# Designing a minibinder against a bacterial HU family protein

The target is an HU family DNA-binding protein from bacteria.

Target sequence: MNRAEIIESVSDRTGLTRLEVSAVFEGILKMIESELARGGTVELRRFGTFRCVKRAARRAVNPRTGEPVHVDQRIMPVFKPSPKLREAVAAVKL

Starting binder sequence: MSSSSSEKEEEREELRKKVLKFLAALAEAFAAKENGDPELAKKYEKIAEEKAKEVIEAMMENGGLSKEEVEDIMELLALGAFFNFSELAKKS

Here is the predicted structure of the unmutated complex.
């Protein structure tokens, strides 16, 4: 299911036009981005939580050269699925 | 652009109006909070809650959705609309 199919389905279920749904969809994505960018979290009930995690600085070895390299501390966005979402996919076979 | 006044088209438009009234009440509550008027904000939050009940009933009747599904849809609509309200107000 691509973006256009999502917008069409939500439009049919809410009665909103595709243009209105598209604006809401973009707003959801932008709100998540903006909140994560300030170090906050976005919790969506029964779906999951978006948040930032810190990856510690470390020393590593360049696998091609064997030389030491420093990997700086970095902040990464992550998604933690809710228990309900985990249960929904528990029987999926890939 | 052909359209017909069918029963389903009228029901869809009625649903759209209910959804828009809900979102409008949320927008007014948000604006009142930004303007430092908590009593007005509380008034519009109560209106939004009443409108939400109307939308839930209509979506359950028309779409065969569970209450939980409708509540999740409305939460996402509010989240997306909430971000866009100040931007959309600039265009009107």
């Amino acid at each position: 299911m691509n973006r256009a199919e999502i917008i069409e389905s939500v439009s049919d279920r809410t009665g909103l036009t595709r243009l209105e749904v598209s604006a809401v969809f973009e707003g959801i994505l932008k709100m998540i981005e903006s909140e994560l960018a300030r170090g906050g979290t976005v919790e969506l009930r029964r779906f999951g939580t978006f948040r930032c995690v810190k990856r510690a600085a470390r020393r590593a070895v360049n696998p091609r050269t064997g030389e030491p390299v420093h990997v700086d501390q970095r902040i990464m966005p992550v998604f933690k699925p809710s228990p309900k979402l985990r249960e929904a996919v528990a029987a999926v076979k890939l | 652009m052909s359209s017909s006044s069918s029963e389903k088209e009228e029901e869809r438009e009625e649903l759209r109006k209910k959804v828009l009234k809900f979102l409008a009440a949320l927008a007014e509550a948000f604006a009142a909070k930004e303007n430092g008027d908590p009593e007005l904000a509380k008034k519009y939050e109560k209106i939004a809650e009443e409108k939400a009940k109307e939308v839930i009933e209509a979506m359950m009747e028309n779409g065969g959705l569970s209450k939980e599904e409708v509540e999740d849809i409305m939460e996402l609509l509010a989240l997306g609309a909430f971000f866009n309200f100040s931007e959309l107000a600039k265009k009107s």

All structures and outcomes here come from computing and comparing predicted interfaces, not from measurement.

## Trial 1: E9A and I73L

If the binder adopts E9A and I73L, are they worth keeping? Yes, predicted binding improves, and this variant becomes the reference, the best design so far and the basis for further substitutions.

The starting design cannot be placed reliably on the target. Now L73, in the binder's third helix, rests against target T14, while A9 in the first helix makes no lasting contact. Leucine's shape may fit better than isoleucine's, and alanine may steady its helix, but the effects cannot be separated.

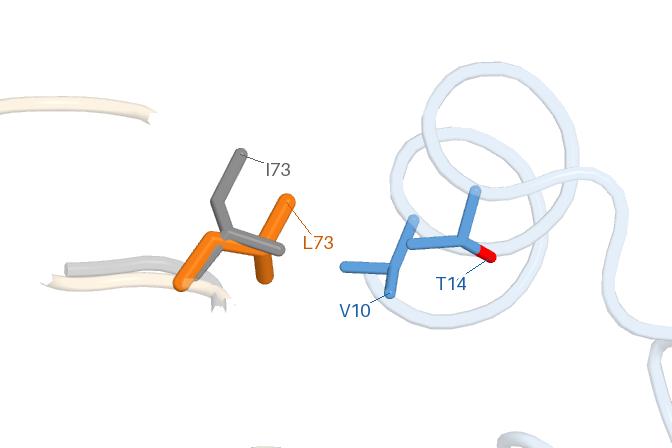
I73L is shown near target V10 and T14, with the old side chain gray, the new one orange and target residues blue. Each close-up shows one of several predicted models, with close polar atoms joined by dashes; the text counts only contacts that most of the models share.

## Trial 2: D72E and E87L

How does predicted affinity change with D72E and E87L? It falls, so the reference stays.

In the third helix, binder D72 forms salt bridges with target R45 and R46, whereas E72 only leans against R46. The charge is unchanged, so the longer side chain may carry it out of position. Binder L87 gains just a glancing contact with target A23.

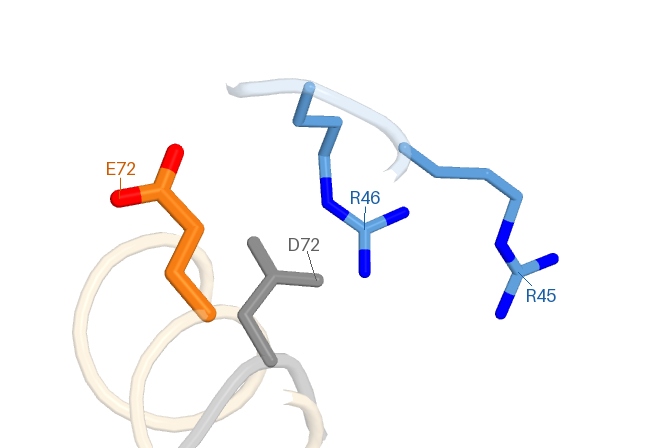
D72E is shown with target R45 and R46.

## Trial 3: A81G and E87P

Do A81G and E87P do anything to binding? Yes, they are predicted to weaken it, and neither is kept.

Binder A81 only grazes target V24, and E87 has no consistent partner, yet the variant has no dependable placement. Glycine and proline both tend to destabilize helices, so the damage may be to the binder's third helix itself.

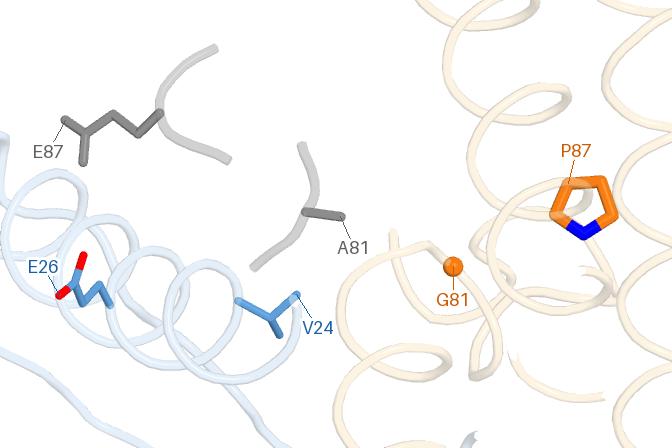
A81G and E87P are overlaid on the reference pose, near target V24 and E26.

## Trial 4: L15A, R16F and L65F

What impact do L15A, R16F and L65F have on binding? A strongly negative one, by prediction, so the reference stands.

In the binder's first helix, L15 meets target T14, while R16 lies along target G15 and L16 and pairs with E20. Binder loop residue L65 touches target R13. The variant has no clear binding position. Lost packing, a lost salt bridge and added aromatic bulk could all contribute.

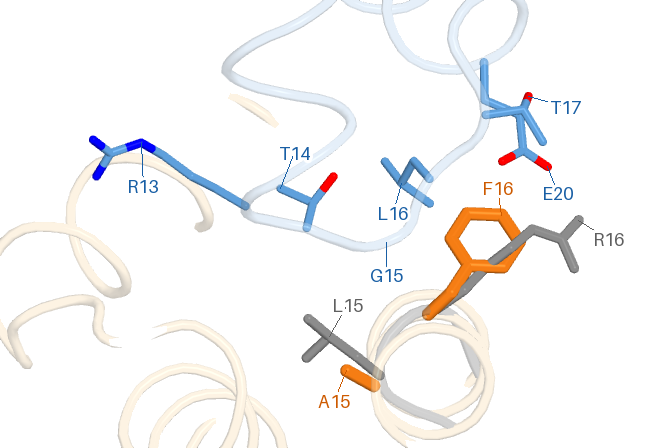
R16F and L15A are overlaid on the reference pose, beside target R13 to T17 and E20.

## Trial 5: R12H, G80H and K91Y

After R12H, G80H and K91Y, how well is the binder expected to bind? Far less well than before, and all are dropped.

Binder R12, in the first helix, hydrogen bonds to target S11, forms a salt bridge with D12 and rests on G15. In the third helix, G80 lies close to target A23, V24, G27 and I28, and K91 brushes target L19. The variant cannot be placed with confidence. Histidine probably lacks the reach and charge needed at 12 and is too bulky at 80.

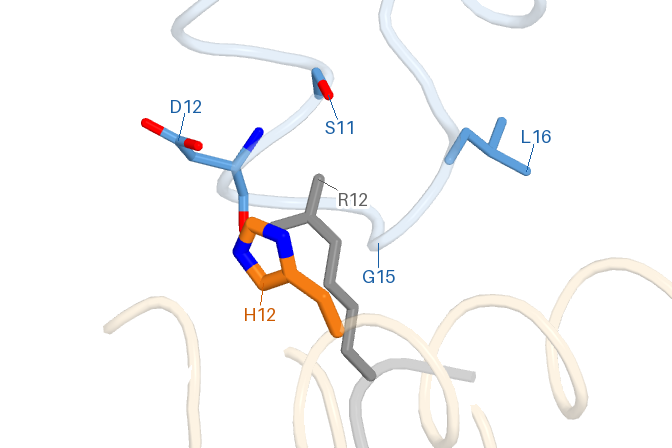
R12H is shown with target S11, D12, G15 and L16.

## Trial 6: L65M, L79Y and F83M

Would L65M, L79Y and F83M be worth adopting? No, computed binding declines with them.

On the binder's third helix, L79 meets target I28 and M31, and F83 covers target G27, K30 and M31. In the loop, L65 sits against target R13. Tyrosine may be too large or polar for the nonpolar patch by position 79, but without a reliable model of this complex the cause stays open.

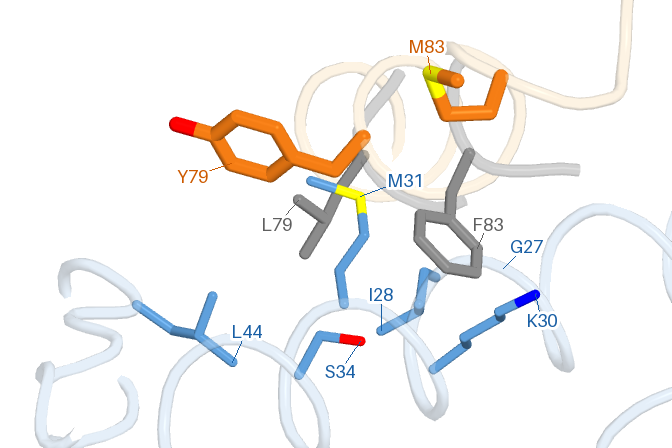
L79Y and F83M are shown with target G27, I28, K30, M31, S34 and L44.

## Trial 7: E71K, G80V and L88F

What happens to predicted affinity with E71K, G80V and L88F? It falls sharply, leaving the reference unchanged.

All lie in the binder's third helix. E71 skirts target R45 and R46, G80 faces the target helix around G27, and L88 rests on target E20. No convincing arrangement emerges for the variant. Lysine may be repelled by the arginines, and branched valine may push the helices apart.

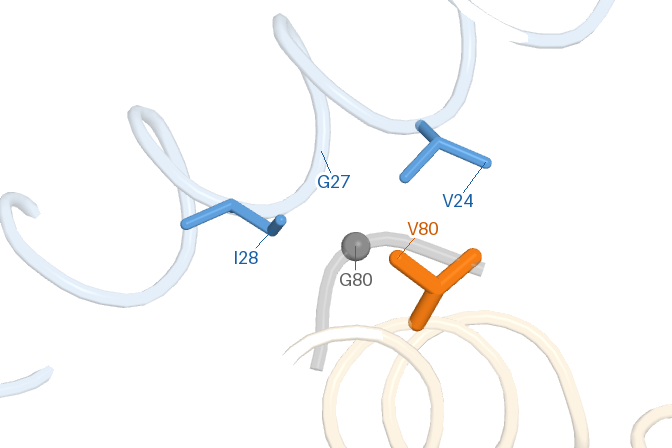
G80V is shown with target V24, G27 and I28.

## Trial 8: G63K and N84L

Do G63K and N84L affect binding at all? Yes, they strengthen modelled binding, and both enter the reference.

Binder G63, in the second helix, has no lasting contact, but K63 hydrogen bonds to the backbone of target D12 and lies against R13. In the third helix, N84L trades a hydrogen bond to the backbone of target A23 for nonpolar contact with that residue. Elsewhere, binder R12 gains a hydrogen bond to the backbone of target L16, and binder L88 leaves target E20. Either substitution could account for the gain.

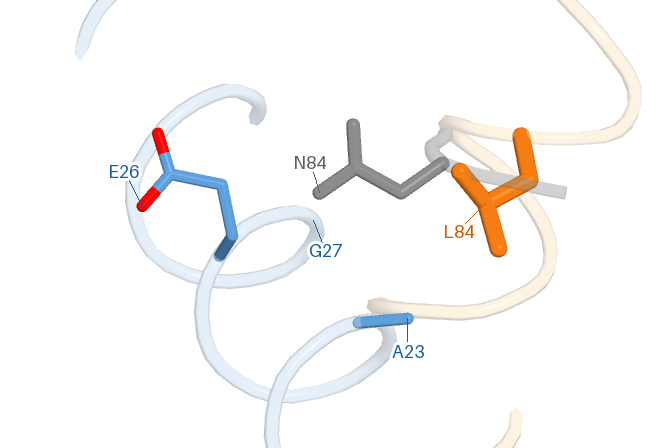
N84L is shown with target A23, E26 and G27.

## Trial 9: R12F and E71R

How would you describe the impact of R12F and E71R on binding? It is predicted to be negative, so neither is retained.

Binder F12 still touches target G15, but loses arginine's hydrogen bonds to S11 and L16 and its salt bridge to D12. Binder E71, which in this reference pairs with target R45 and R46, becomes an arginine with no steady partner. Both changes remove complementary charges, which likely explains the decline.

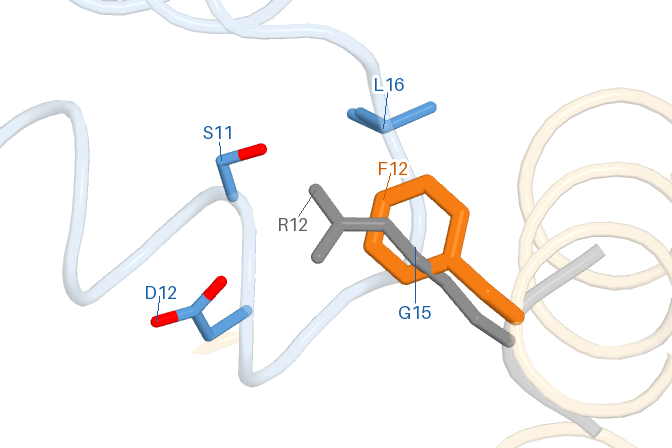
R12F is shown with target S11, D12, G15 and L16.

## Trial 10: L76F and F82V

With L76F and F82V, how well does the binder bind? Less well than before, according to the prediction, and the reference holds.

In the third helix, F76 keeps leucine's contacts with target I28 and L44 and also reaches F47. Binder E75 and L84 gain packing too. However, V82 hardly reaches target M31, which F82 covers. That loss, or crowding at 76, may outweigh the added contacts.

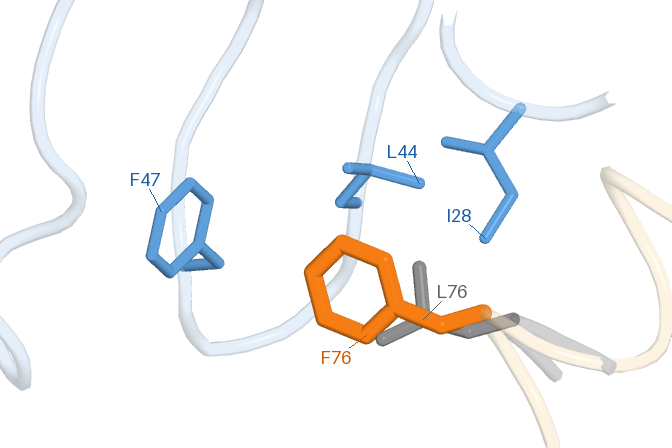
L76F is shown with target I28, L44 and F47.

## Trial 11: L20Y and G80M

Are L20Y and G80M worth keeping? No, predicted binding declines steeply.

Binder L20, in the first helix, sits against target L16, and G80 lightly meets target V24, G27 and I28. The variant has no trustworthy placement. Methionine, though flexible, probably needs room that position 80 lacks, and tyrosine may do separate harm.

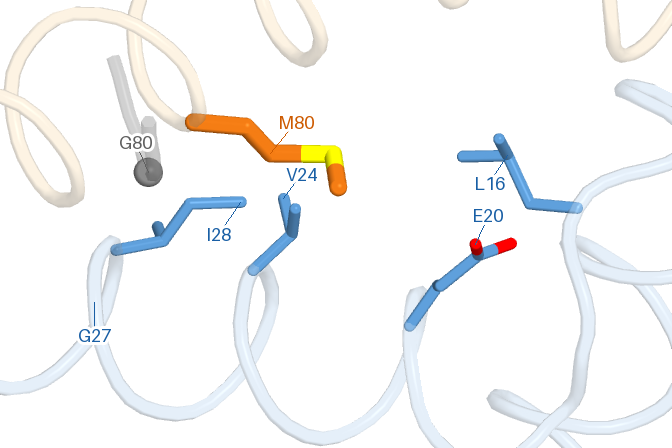
G80M is overlaid on the reference pose, with target L16, E20, V24, G27 and I28.

## Trial 12: K63G and L73I

Where does predicted affinity go with K63G and L73I? It goes down, so binder K63 and L73 remain.

Both substitutions restore starting residues. Glycine gives up lysine's contacts with target D12 and R13, and isoleucine only skims target T14. Binder R12 also loses its bond to target L16, although binder E75 gains a salt bridge to target R45. This suggests that K63, L73 or both contribute to the earlier gains.

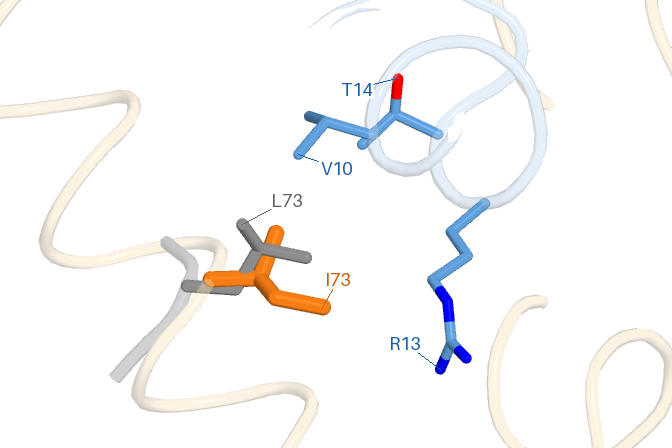
L73I is shown with target V10, R13 and T14.

## Trial 13: R12T and L79A

Do R12T and L79A make any difference to binding? Yes, they are expected to weaken it, and both are set aside.

Binder T12 loses arginine's polar bonds and merely brushes target G15. Binder A79 no longer reaches target M31, and binder F82 and F83 lose M31 as well. The shorter side chains appear to loosen separate parts of the interface at once.

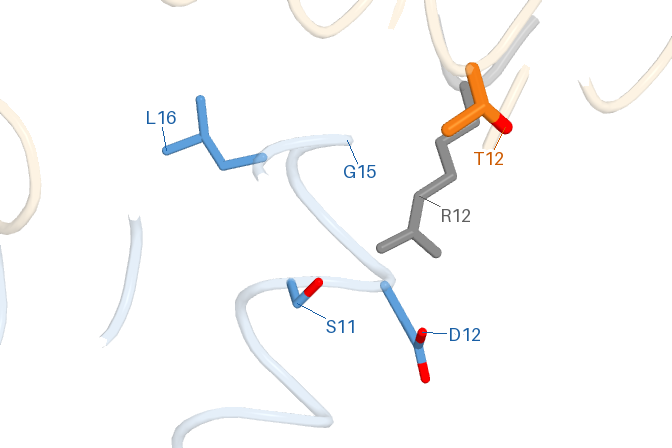
R12T is shown with target S11, D12, G15 and L16.

## Trial 14: L20Y and E75S

What is the computed effect of L20Y and E75S on binding? It is strongly negative, so the reference is unchanged.

Binder L20 contacts target L16, while E75 in the third helix only grazes target E43, L44 and R45. The variant cannot be positioned reliably. Another large drop involving L20Y suggests that tyrosine fits poorly there, though neither trial tests it alone.

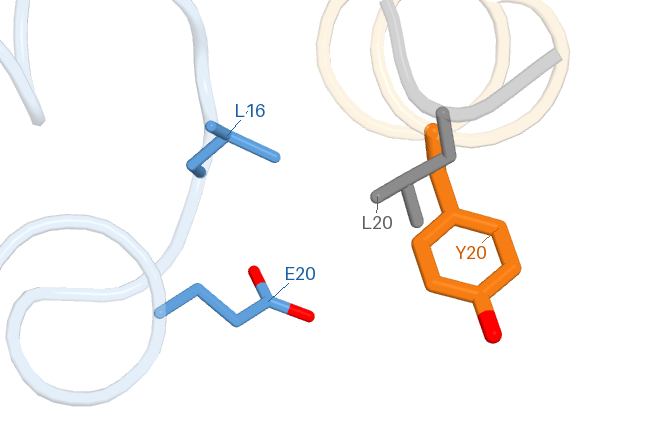
L20Y is shown with target L16 and E20.

## Trial 15: E75P and G80L

After E75P and G80L, how well is the binder predicted to bind? Much less well, and neither carries forward.

Binder E75 and G80 touch the target only lightly, yet the variant has no dependable pose. Proline may distort the third helix. Leucine, like histidine, valine and methionine at 80, probably blocks a close approach to target V24, G27 and I28.

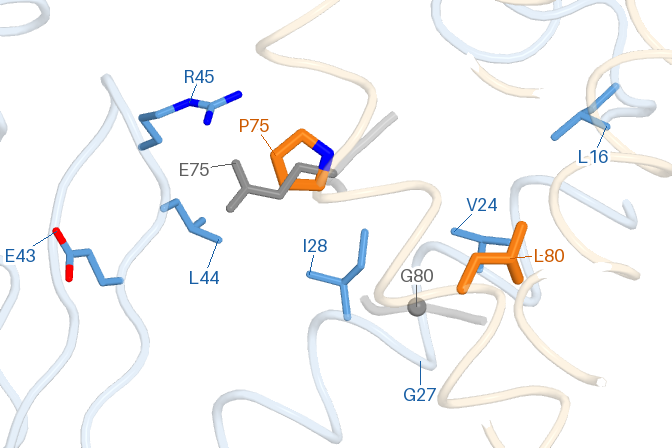
G80L and E75P are overlaid on the reference pose, near target V24, G27, I28 and E43 to R45.

## Trial 16: V19I, F30A and F83Q

If V19I, F30A and F83Q are adopted, do they earn their place? Yes, predicted binding improves greatly, and this becomes the reference.

In the first helix, I19 keeps valine's contacts with target T14 and L16, perhaps filling the space better, while position 30 has no steady contact before or after. Binder Q83 gives up phenylalanine's contact with target M31, but lies against A23, E26 and G27 and hydrogen bonds to K30. Glutamine plausibly suits this partly polar surface.

Binder F82 gains target G27, and L84 gains target E20 and V24. Meanwhile, binder M59 and L73 lose target T14, and R12 loses its bond to target L16. No single substitution can take the credit.

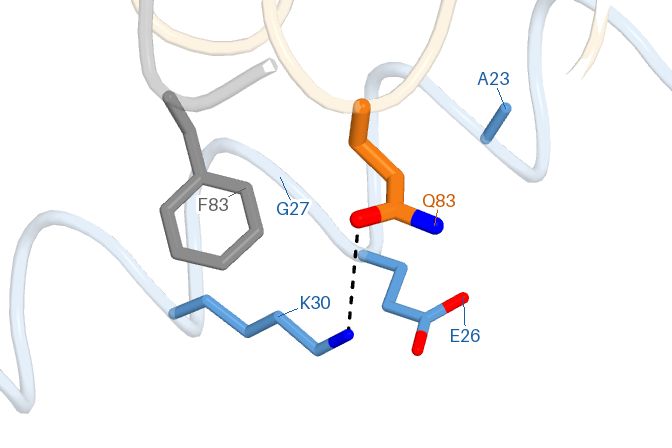
F83Q is shown with target A23, E26, G27 and K30, with the old binder overlaid on the new pose.

## Trial 17: L15M and I19N

How does predicted affinity respond to L15M and I19N? It drops sharply, so neither is kept.

Binder M15 still meets target T14. N19 keeps contact with target L16, but replaces packing against T14 with a hydrogen bond to its backbone. Farther away, binder F82 loses target G27 and M31, and Q83 loses target A23. The new bond may not repay the cost of partly burying a polar amide.

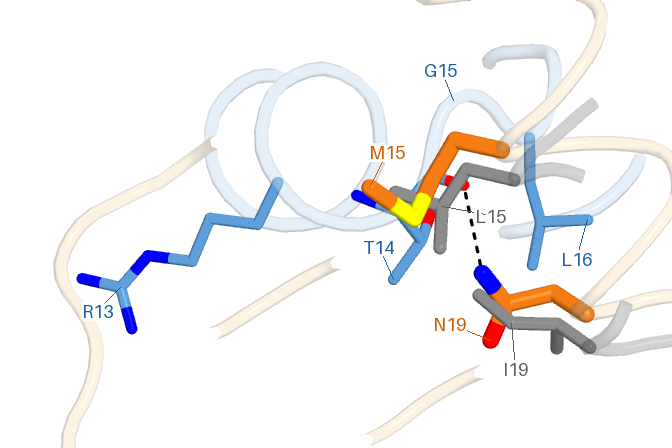
I19N and L15M are shown with target R13, T14, G15 and L16.

## Trial 18: I19N, K33R and A52K

Do I19N, K33R and A52K alter binding? Yes, modelled binding weakens, and the reference stays.

Binder positions 33 and 52, in the first and second helices, make no steady target contact before or after. N19 again bonds to the backbone of target T14. Binder L20 and L73 gain contacts, but L76, L79 and F82 lose target I28, M31 and G27, respectively. Asparagine may be shifting how the whole binder sits.

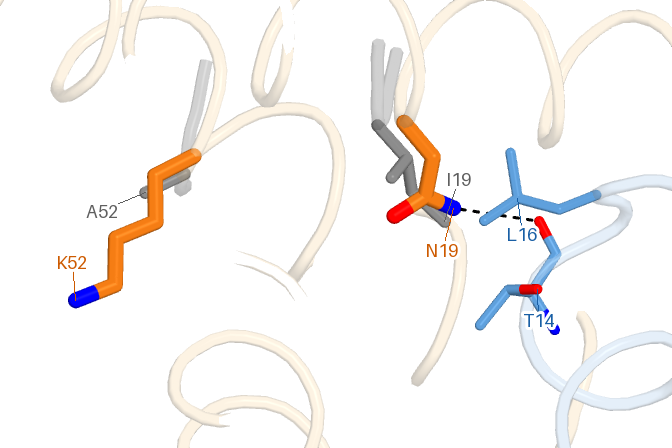
I19N and A52K are shown with target T14 and L16.

## Trial 19: S2E and I19N

What impact are S2E and I19N expected to have on binding? A negative one, so both are discarded.

Binder position 2, in a loop, has no steady partner as either residue. N19 makes the same bond to target T14, and the same third-helix contacts with target I28, M31 and G27 disappear. Declines with different companion substitutions make I19N the likely common cause.

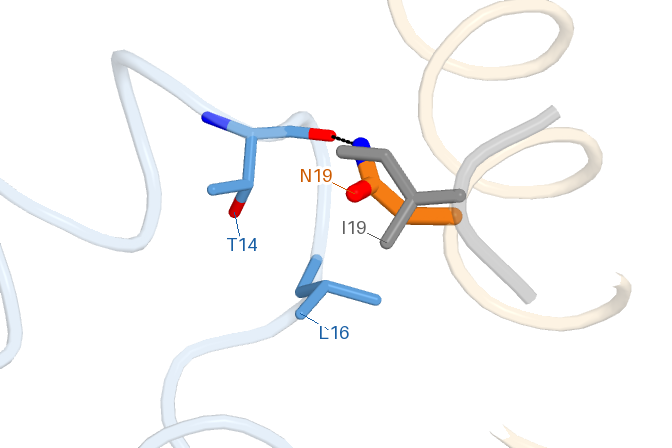
I19N is shown with target T14 and L16.

## The final design and what this target wants

The best design overall comes from trial 16 and carries E9A, V19I, F30A, G63K, I73L, F83Q and N84L. It is predicted to bind far better than the start, with a confidently modelled interface.

Final binder sequence: MSSSSSEKAEEREELRKKILKFLAALAEAAAAKENGDPELAKKYEKIAEEKAKEVIEAMMENKGLSKEEVEDLMELLALGAFQLFSELAKKS

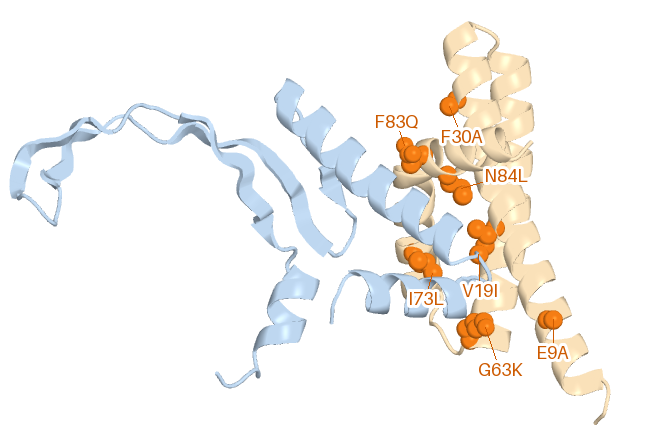
The whole final complex shows the target in pale blue and the binder in pale orange, with side chains that differ from the start as orange spheres.

Around target S11 to E20, the predictions favor long, positively charged side chains beside aliphatic ones. Binder R12 bonds to target S11 and D12, R16 pairs with target E20, and K63 reaches the backbone of target D12. Binder L15, I19 and L20 cover target T14 and L16.

Along the binder's third helix, they favor nonpolar L76, L77, L79, F82 and L84 against the target surface formed by V24, G27, I28, M31 and L44. Glycine at binder position 80 seems to let the helices approach closely, and Q83 offers a hydrogen bond to target K30. Acidic binder residues meet the target's basic patch, with E71 and D72 pairing with R46, and E68 with target K84.

The predictions argue against larger residues at binder position 80, asparagine at 19, tyrosine at 20, replacing R12, positive charge at 71, shrinking 79 or 82, and proline in the third helix. Each was tried only alongside other substitutions, so the recurring patterns at 12, 19 and 80 are the best supported.